Side-chain swaps in a minibinder against a cupin

A proline in a surface loop, with a leucine and a valine nearby and acidic residues around them, marks the site on the cupin target where a 73-residue minibinder is modelled. All structures and binding outcomes described here come from computational prediction, and none has been measured.

Target sequence: MVHVLRAAERAPSASRTIKFEGEAYGTGISFFSVDNEPGQGPALHVHPYAETWIVKSGRARLVAGEETLDIGPNDIAVMPGNTPHKFTNIGPDRLVIICIHANGTIVQDDLE

Starting binder sequence: MDEDRKGLSEKERTEKLIKAMEKLVRSGKPSTREEIIKFGRWYKFLAVEIFGLPESKAEELKQKFLKKELAKQ

Modelled complex:
């Protein structure tokens, strides 16, 4: 049976971020769908699994391990497990980025 | 330097870095010499780029970390 999580059934929120944990639906991934303003982004953190980022629009500065990189539309970035990382929308437009976690639940340790 | 760290003393930023690295080591459990050296490079990089520490202090912290972790081999 197909599972459909309807947008209309999500609680209204000022944040456009959508969180999905796939364990309850039999899938081995979780994700955040992020849509944020210039200057926004998560703090430095780490996961015990790999994370894949797909930039749909806008531009981000990522810090990962010992690298700082700018990524833009249609770029794909892969964070190996246990690699400290963060990203920031460097503008001028909104950043739309899908952050896929290689785990059915989101496990996150905030480092800052 | 991260905006959340503006107004913190160098001592406070050092303490936060040390705690961050303790969490990172606990999670990543580096075990090979190569992994430990990589974590040392991460230590220095994060010290400067995120925590805003002087490079000389960051190098000092990196070397202390490497000495401690490699001695466990």

The proline is target Pro84, contacted by binder Leu24 from helix 1 and by Trp42 and Leu46 from helix 2. Each trial is compared with the current lead, initially the starting design.

Trial 1, D4R with S27V, is predicted to be helpful. In the binder's N-terminal loop, Asp4 has no stable partner, whereas Arg4 hydrogen-bonds to the backbone of target Gly41 and lies against Ala43 and Glu112, despite the like charge of Lys86 nearby. On helix 1, Val27 gives up the serine's hydrogen bond to target Asn82 and makes only light contacts. The arginine's reach may explain the gain, but neither swap is tested alone. Both are carried forward.

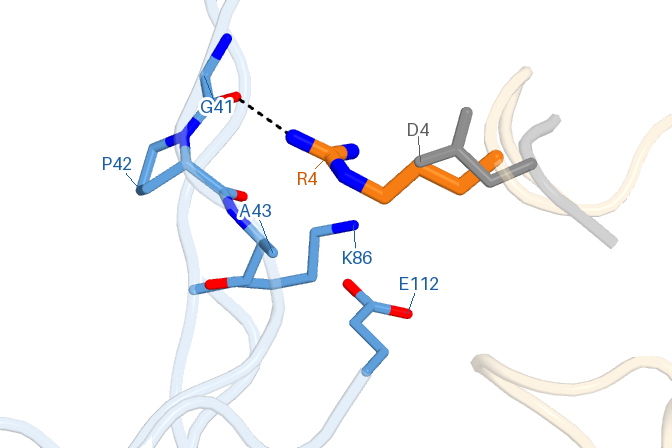
D4R beside target Gly41, Ala43, Lys86 and Glu112, with the old side chain gray, the new one orange and target residues blue. These views use one predicted model apiece and draw its polar contacts as dashes; a bond that most other predictions lack is treated as absent in the text.

In trial 2, D2S leaves predicted affinity about the same. Binder Asp2 forms a salt bridge with target Lys86 but also sits near the negative Glu112, while serine only grazes both. Losing an attraction and a repulsion together may even out. The current lead keeps Asp2.

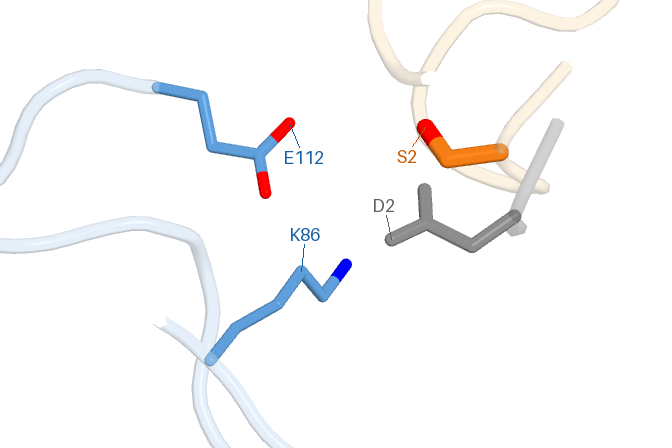
D2S with target Lys86 and Glu112.

Trial 3 pairs R4K with L46I and is predicted to be harmless, though no better. Binder Lys4 trades the arginine's backbone hydrogen bond and packing for a salt bridge with target Glu112. Like leucine, binder Ile46 rests against target Leu44 and Pro84. These conservative swaps seem to be tolerated together, but neither is kept.

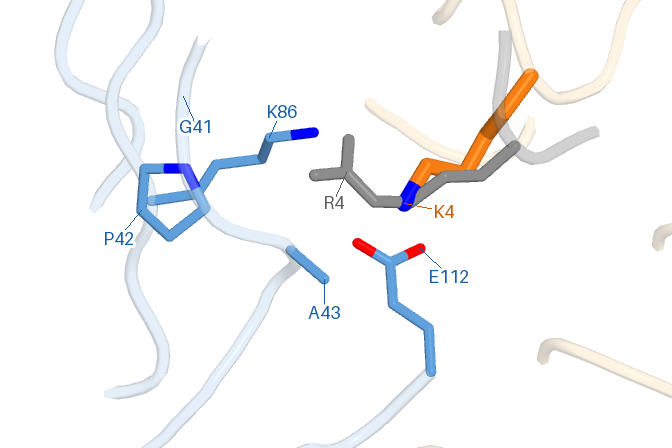
R4K with target Gly41, Ala43, Lys86 and Glu112.

Predicted affinity is lower with L24Y in trial 4. Binder Leu24 fits against target Val46, Pro84 and Leu111. Tyrosine adds a hydrogen bond to the backbone of target Asn82 but loses Val46, which suggests that the polar bond cannot make up for a poorer fit to this nonpolar patch.

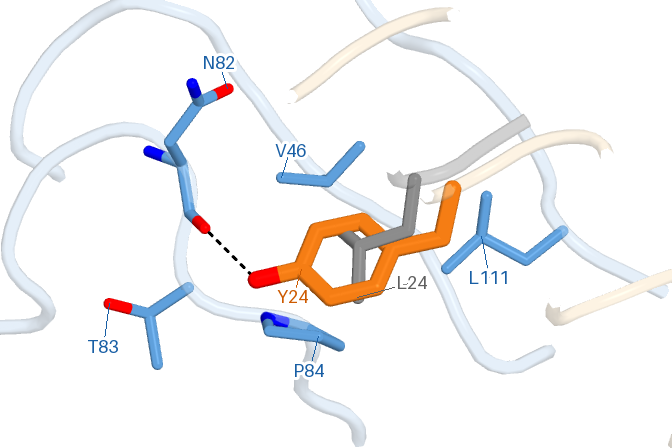
L24Y among target Val46, Asn82, Pro84 and Leu111.

Trial 5 combines R41Y and W42S, and the design is far less likely to bind, by the model. In the current lead, Arg41 forms a salt bridge with target Glu66, and Trp42 spans target Gly65, Glu66, Thr83 and Pro84. The variant cannot be placed reliably on the target, so its contacts are unknown. Removing both a charge and a broad ring from helix 2 is a plausible cause.

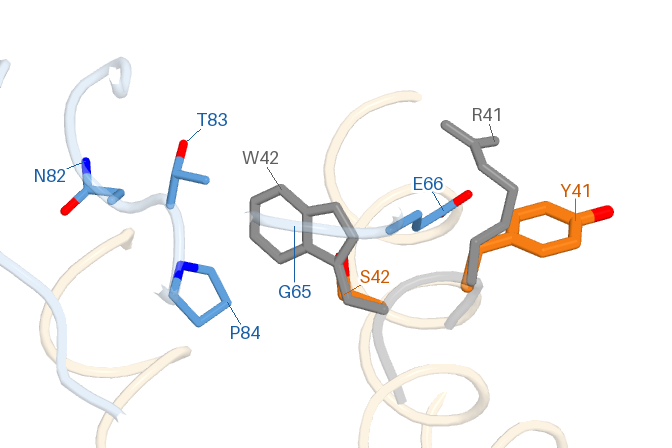
R41Y and W42S with target Gly65, Glu66, Thr83 and Pro84.

In trial 6, A20L with W42I is predicted to be very harmful. Binder position 20, on helix 1, contacts target Leu111 as either residue. Binder Ile42 still reaches target Gly65 and Pro84 but misses Glu66 and Thr83, and binder Arg4 and Leu24 also lose contacts. Isoleucine probably covers too little of the surface under the tryptophan, although A20L may contribute.

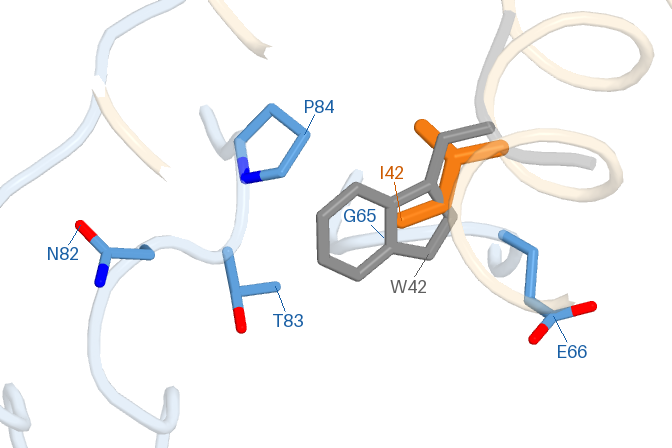
W42I with target Gly65, Glu66, Thr83 and Pro84.

E49L, in trial 7, makes little difference to predicted affinity. On binder helix 2, Glu49 only brushes target Thr68, while leucine settles against target Val63. The added nonpolar contact brings no evident benefit, and Glu49 stays.

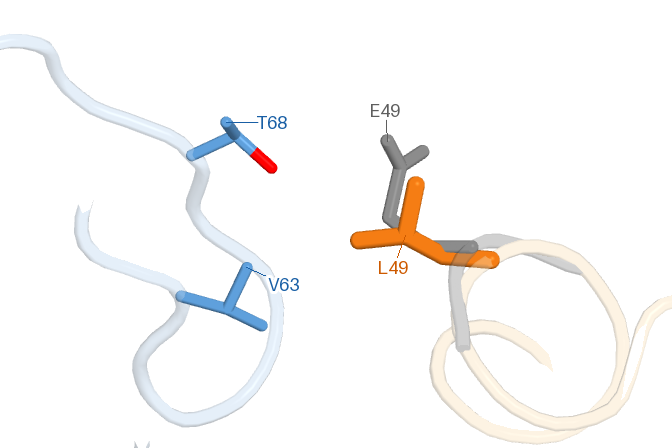
E49L near target Val63 and Thr68.

Trial 8 introduces G28H, which is predicted to be harmful. Binder Gly28, on helix 1, scarcely meets target Asn82, whereas histidine hydrogen-bonds to it and also leans on target Val46. These added contacts do not explain the decline.

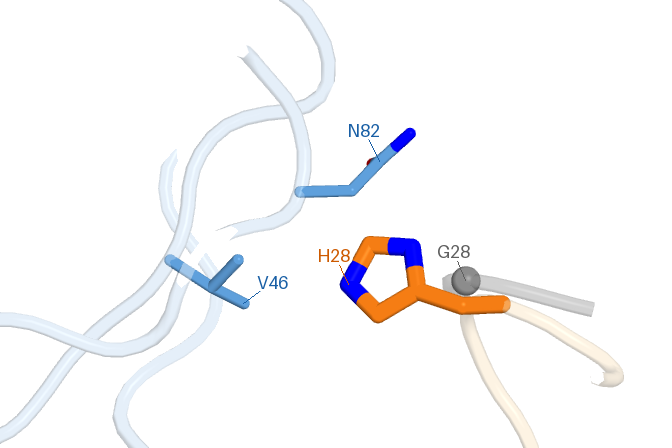
G28H beside target Val46 and Asn82.

With L24I and W42L in trial 9, predicted affinity is much lower. The original binder residues both contact target Pro84, and the variant has no dependable placement from which to read new contacts. Both replacements are hydrophobic, so size and shape appear to matter here as well as nonpolar character.

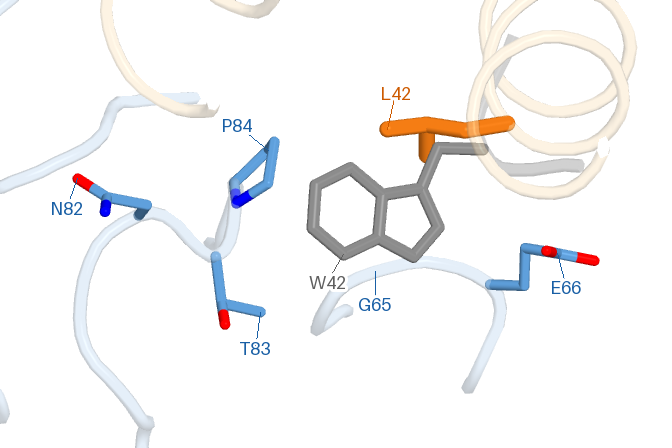
W42L with target Gly65, Glu66, Thr83 and Pro84.

Trial 10, L46G, makes binding less likely, by the model. Binder Leu46 covers target Leu44 and Pro84, while glycine holds no lasting contact. The swap probably leaves a gap over this nonpolar surface, and glycine's flexibility may also loosen helix 2.

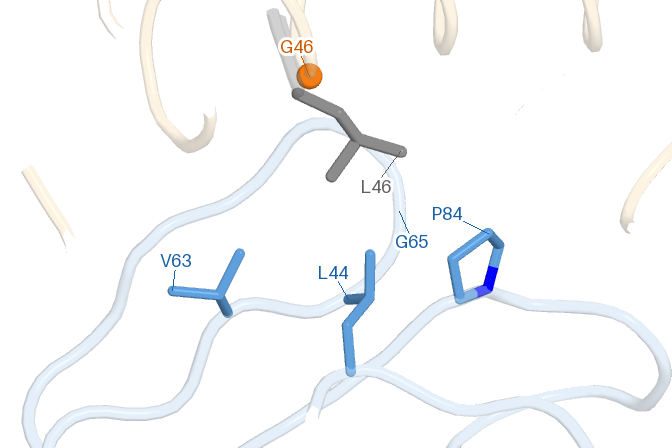
L46G with target Leu44, Val63, Gly65 and Pro84.

In trial 11, R41Y alone is predicted to be harmful. Binder Arg41 lies along target Glu66 and pairs with its charge, whereas the neutral tyrosine hardly reaches it. The lost salt bridge is the likely cost. The drop is smaller than in trial 5, implying that W42S adds damage there.

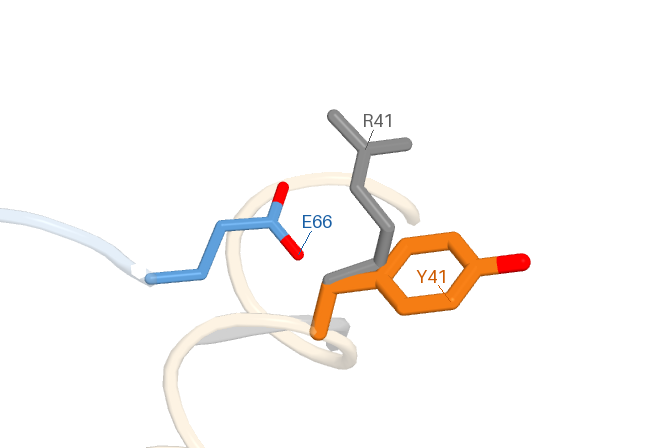
R41Y beside target Glu66.

Trial 12 joins G28H to E49S and lowers predicted affinity. Binder His28 again contacts target Asn82, now bonding to its backbone, and Ser49 exchanges a faint contact with target Thr68 for one with Val63. The contacts offer no clear reason, but the result matches that of G28H alone.

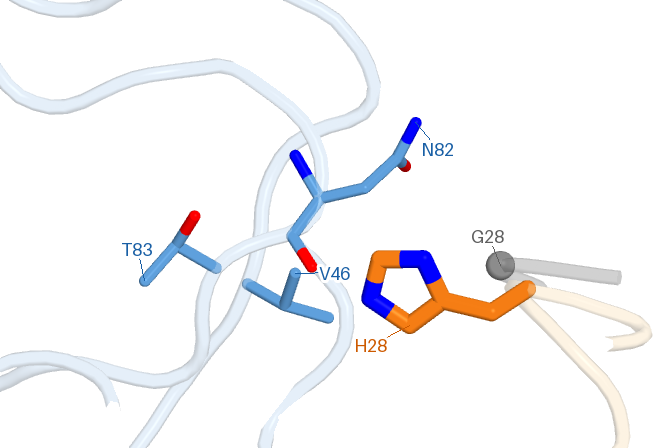
G28H with target Val46, Asn82 and Thr83.

By the model, L24F in trial 13 leaves the design less likely to bind. Binder Phe24 keeps target Pro84 and Leu111 but loses Val46, just as tyrosine does. Since phenylalanine has no hydroxyl, the shared problem is probably a flat, bulky ring where a branched leucine fits.

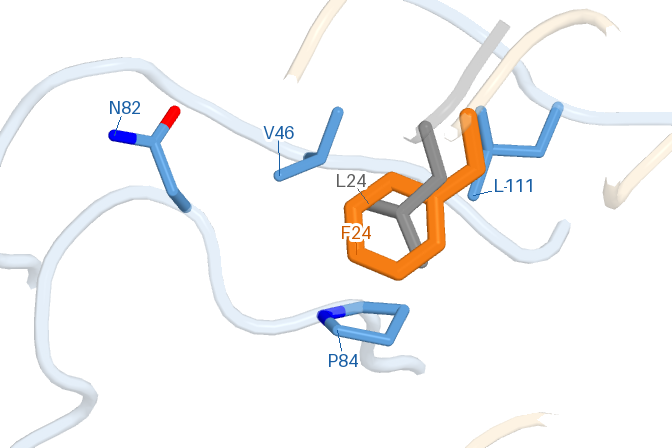
L24F among target Val46, Asn82, Pro84 and Leu111.

Trial 14, K23N, is predicted to be harmful. From helix 1, binder Lys23 stretches along target Asp109 and Leu111 and hydrogen-bonds to the backbone of Asp110. Asparagine only skims that segment, and seems too short to replace a lysine whose charge also suits the target's acidic tail.

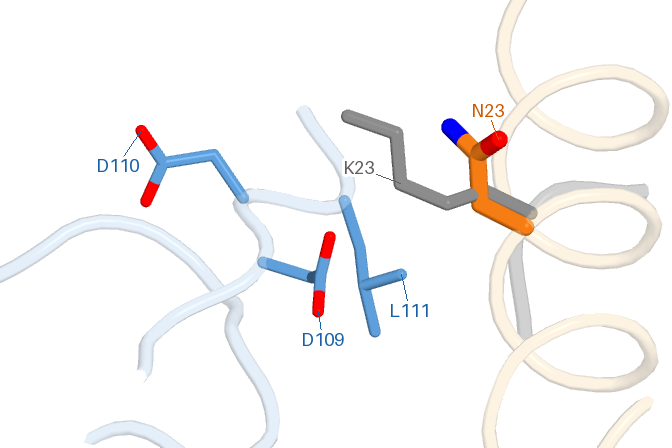
K23N with target Asp109, Asp110 and Leu111.

In trial 15, predicted affinity is higher with R5M. Binder Arg5, in the N-terminal loop, lies against target Glu112 and forms a salt bridge with it, while methionine keeps only the packing. The contacts do not account for the gain, though less positive charge near binder Arg4 and target Lys86 might help. Met5 joins the current lead.

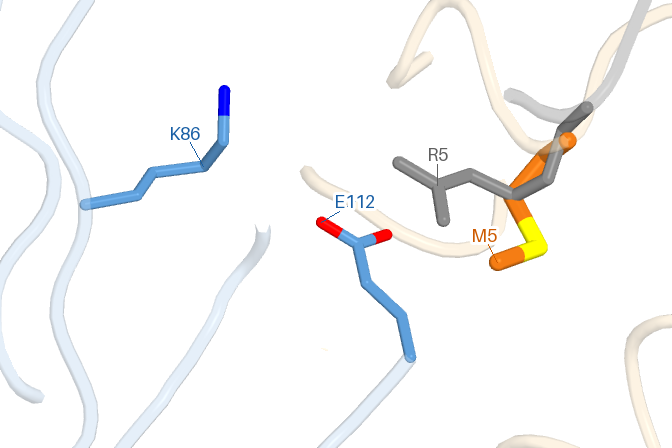
R5M near target Lys86 and Glu112.

K23W, in trial 16, sharply lowers predicted affinity. Binder Trp23 lies against target Asp109 and Leu111 but lacks the lysine's hydrogen bond to the Asp110 backbone. Asparagine and tryptophan both give up that bond and the positive charge, so bulk appears to be no substitute for a long, flexible amine.

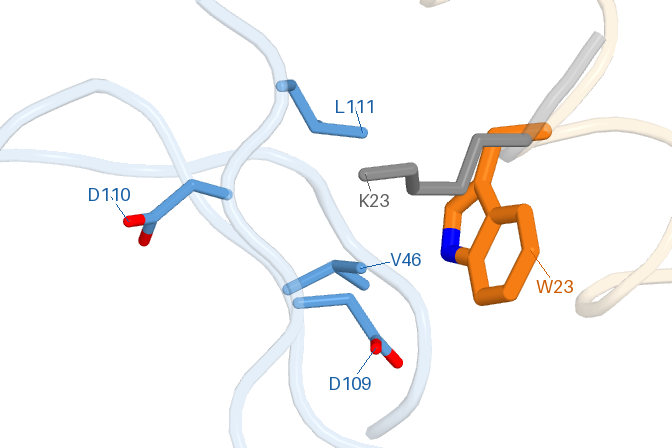
K23W with target Val46, Asp109, Asp110 and Leu111.

Trial 17 combines F45A and I50T on helix 2 and is predicted to be harmful. Binder Phe45 covers target Gly65, Glu66 and Glu67, of which alanine retains only Glu66. Binder Ile50 sits against target Val63, which the smaller, more polar threonine merely grazes. Lost packing at either position could be responsible.

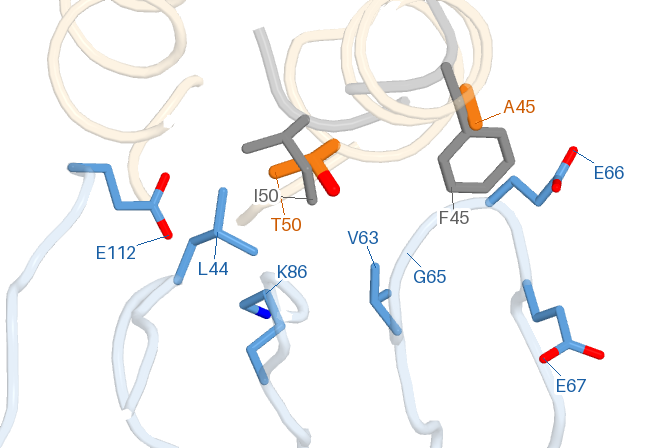
F45A and I50T with target Val63, Gly65, Glu66 and Glu67.

In trial 18, F39Y makes the design more likely to bind, by the model. Binder Phe39, on helix 2, has no persistent target contact, and tyrosine just reaches target Asn82. The hydroxyl may suit this polar edge, but so faint a contact does not establish the cause. The swap is kept.

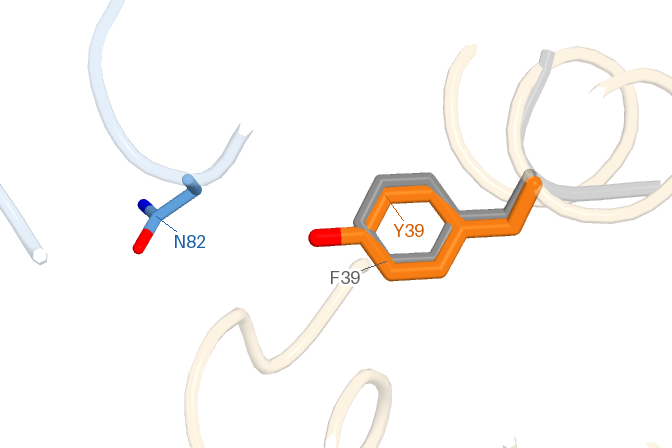
F39Y beside target Asn82.

The best design overall carries D4R, R5M, S27V and F39Y. By the model it is far more likely to bind than the start, and its interface is predicted with confidence.

Final binder sequence: MDERMKGLSEKERTEKLIKAMEKLVRVGKPSTREEIIKYGRWYKFLAVEIFGLPESKAEELKQKFLKKELAKQ

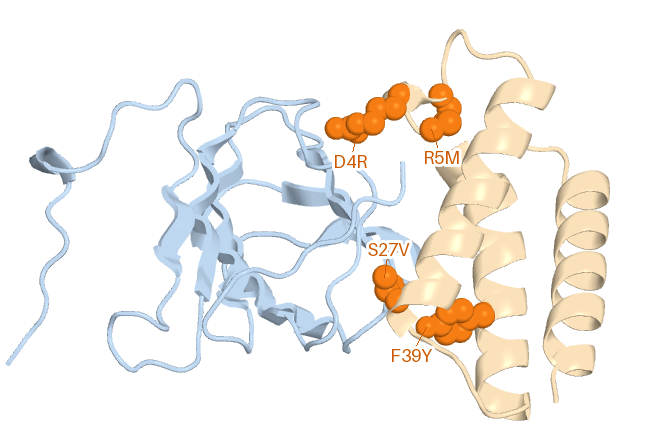
The final complex, with the target pale blue, the binder pale orange and the side chains that differ from the start as orange spheres.

Against this target, the predictions favor a closely fitted nonpolar center around Pro84, supplied by a broad tryptophan at binder position 42, leucine at 24 and a branched aliphatic residue at 46. Binder Phe45 and Ile50, tested only as a pair, extend the packing toward target Val63 and Gly65 to Glu67. Long, positive side chains suit the acidic flanks, with binder Arg41 meeting target Glu66 and binder Lys23 reaching the backbone of target Asp110. At the binder's edges, the predictions prefer Met5, Tyr39 and the combination of Arg4 with Val27. They disfavor aromatic rings at 24, histidine at 28, asparagine or tryptophan at 23, tyrosine at 41, and designs that shrink the central nonpolar side chains.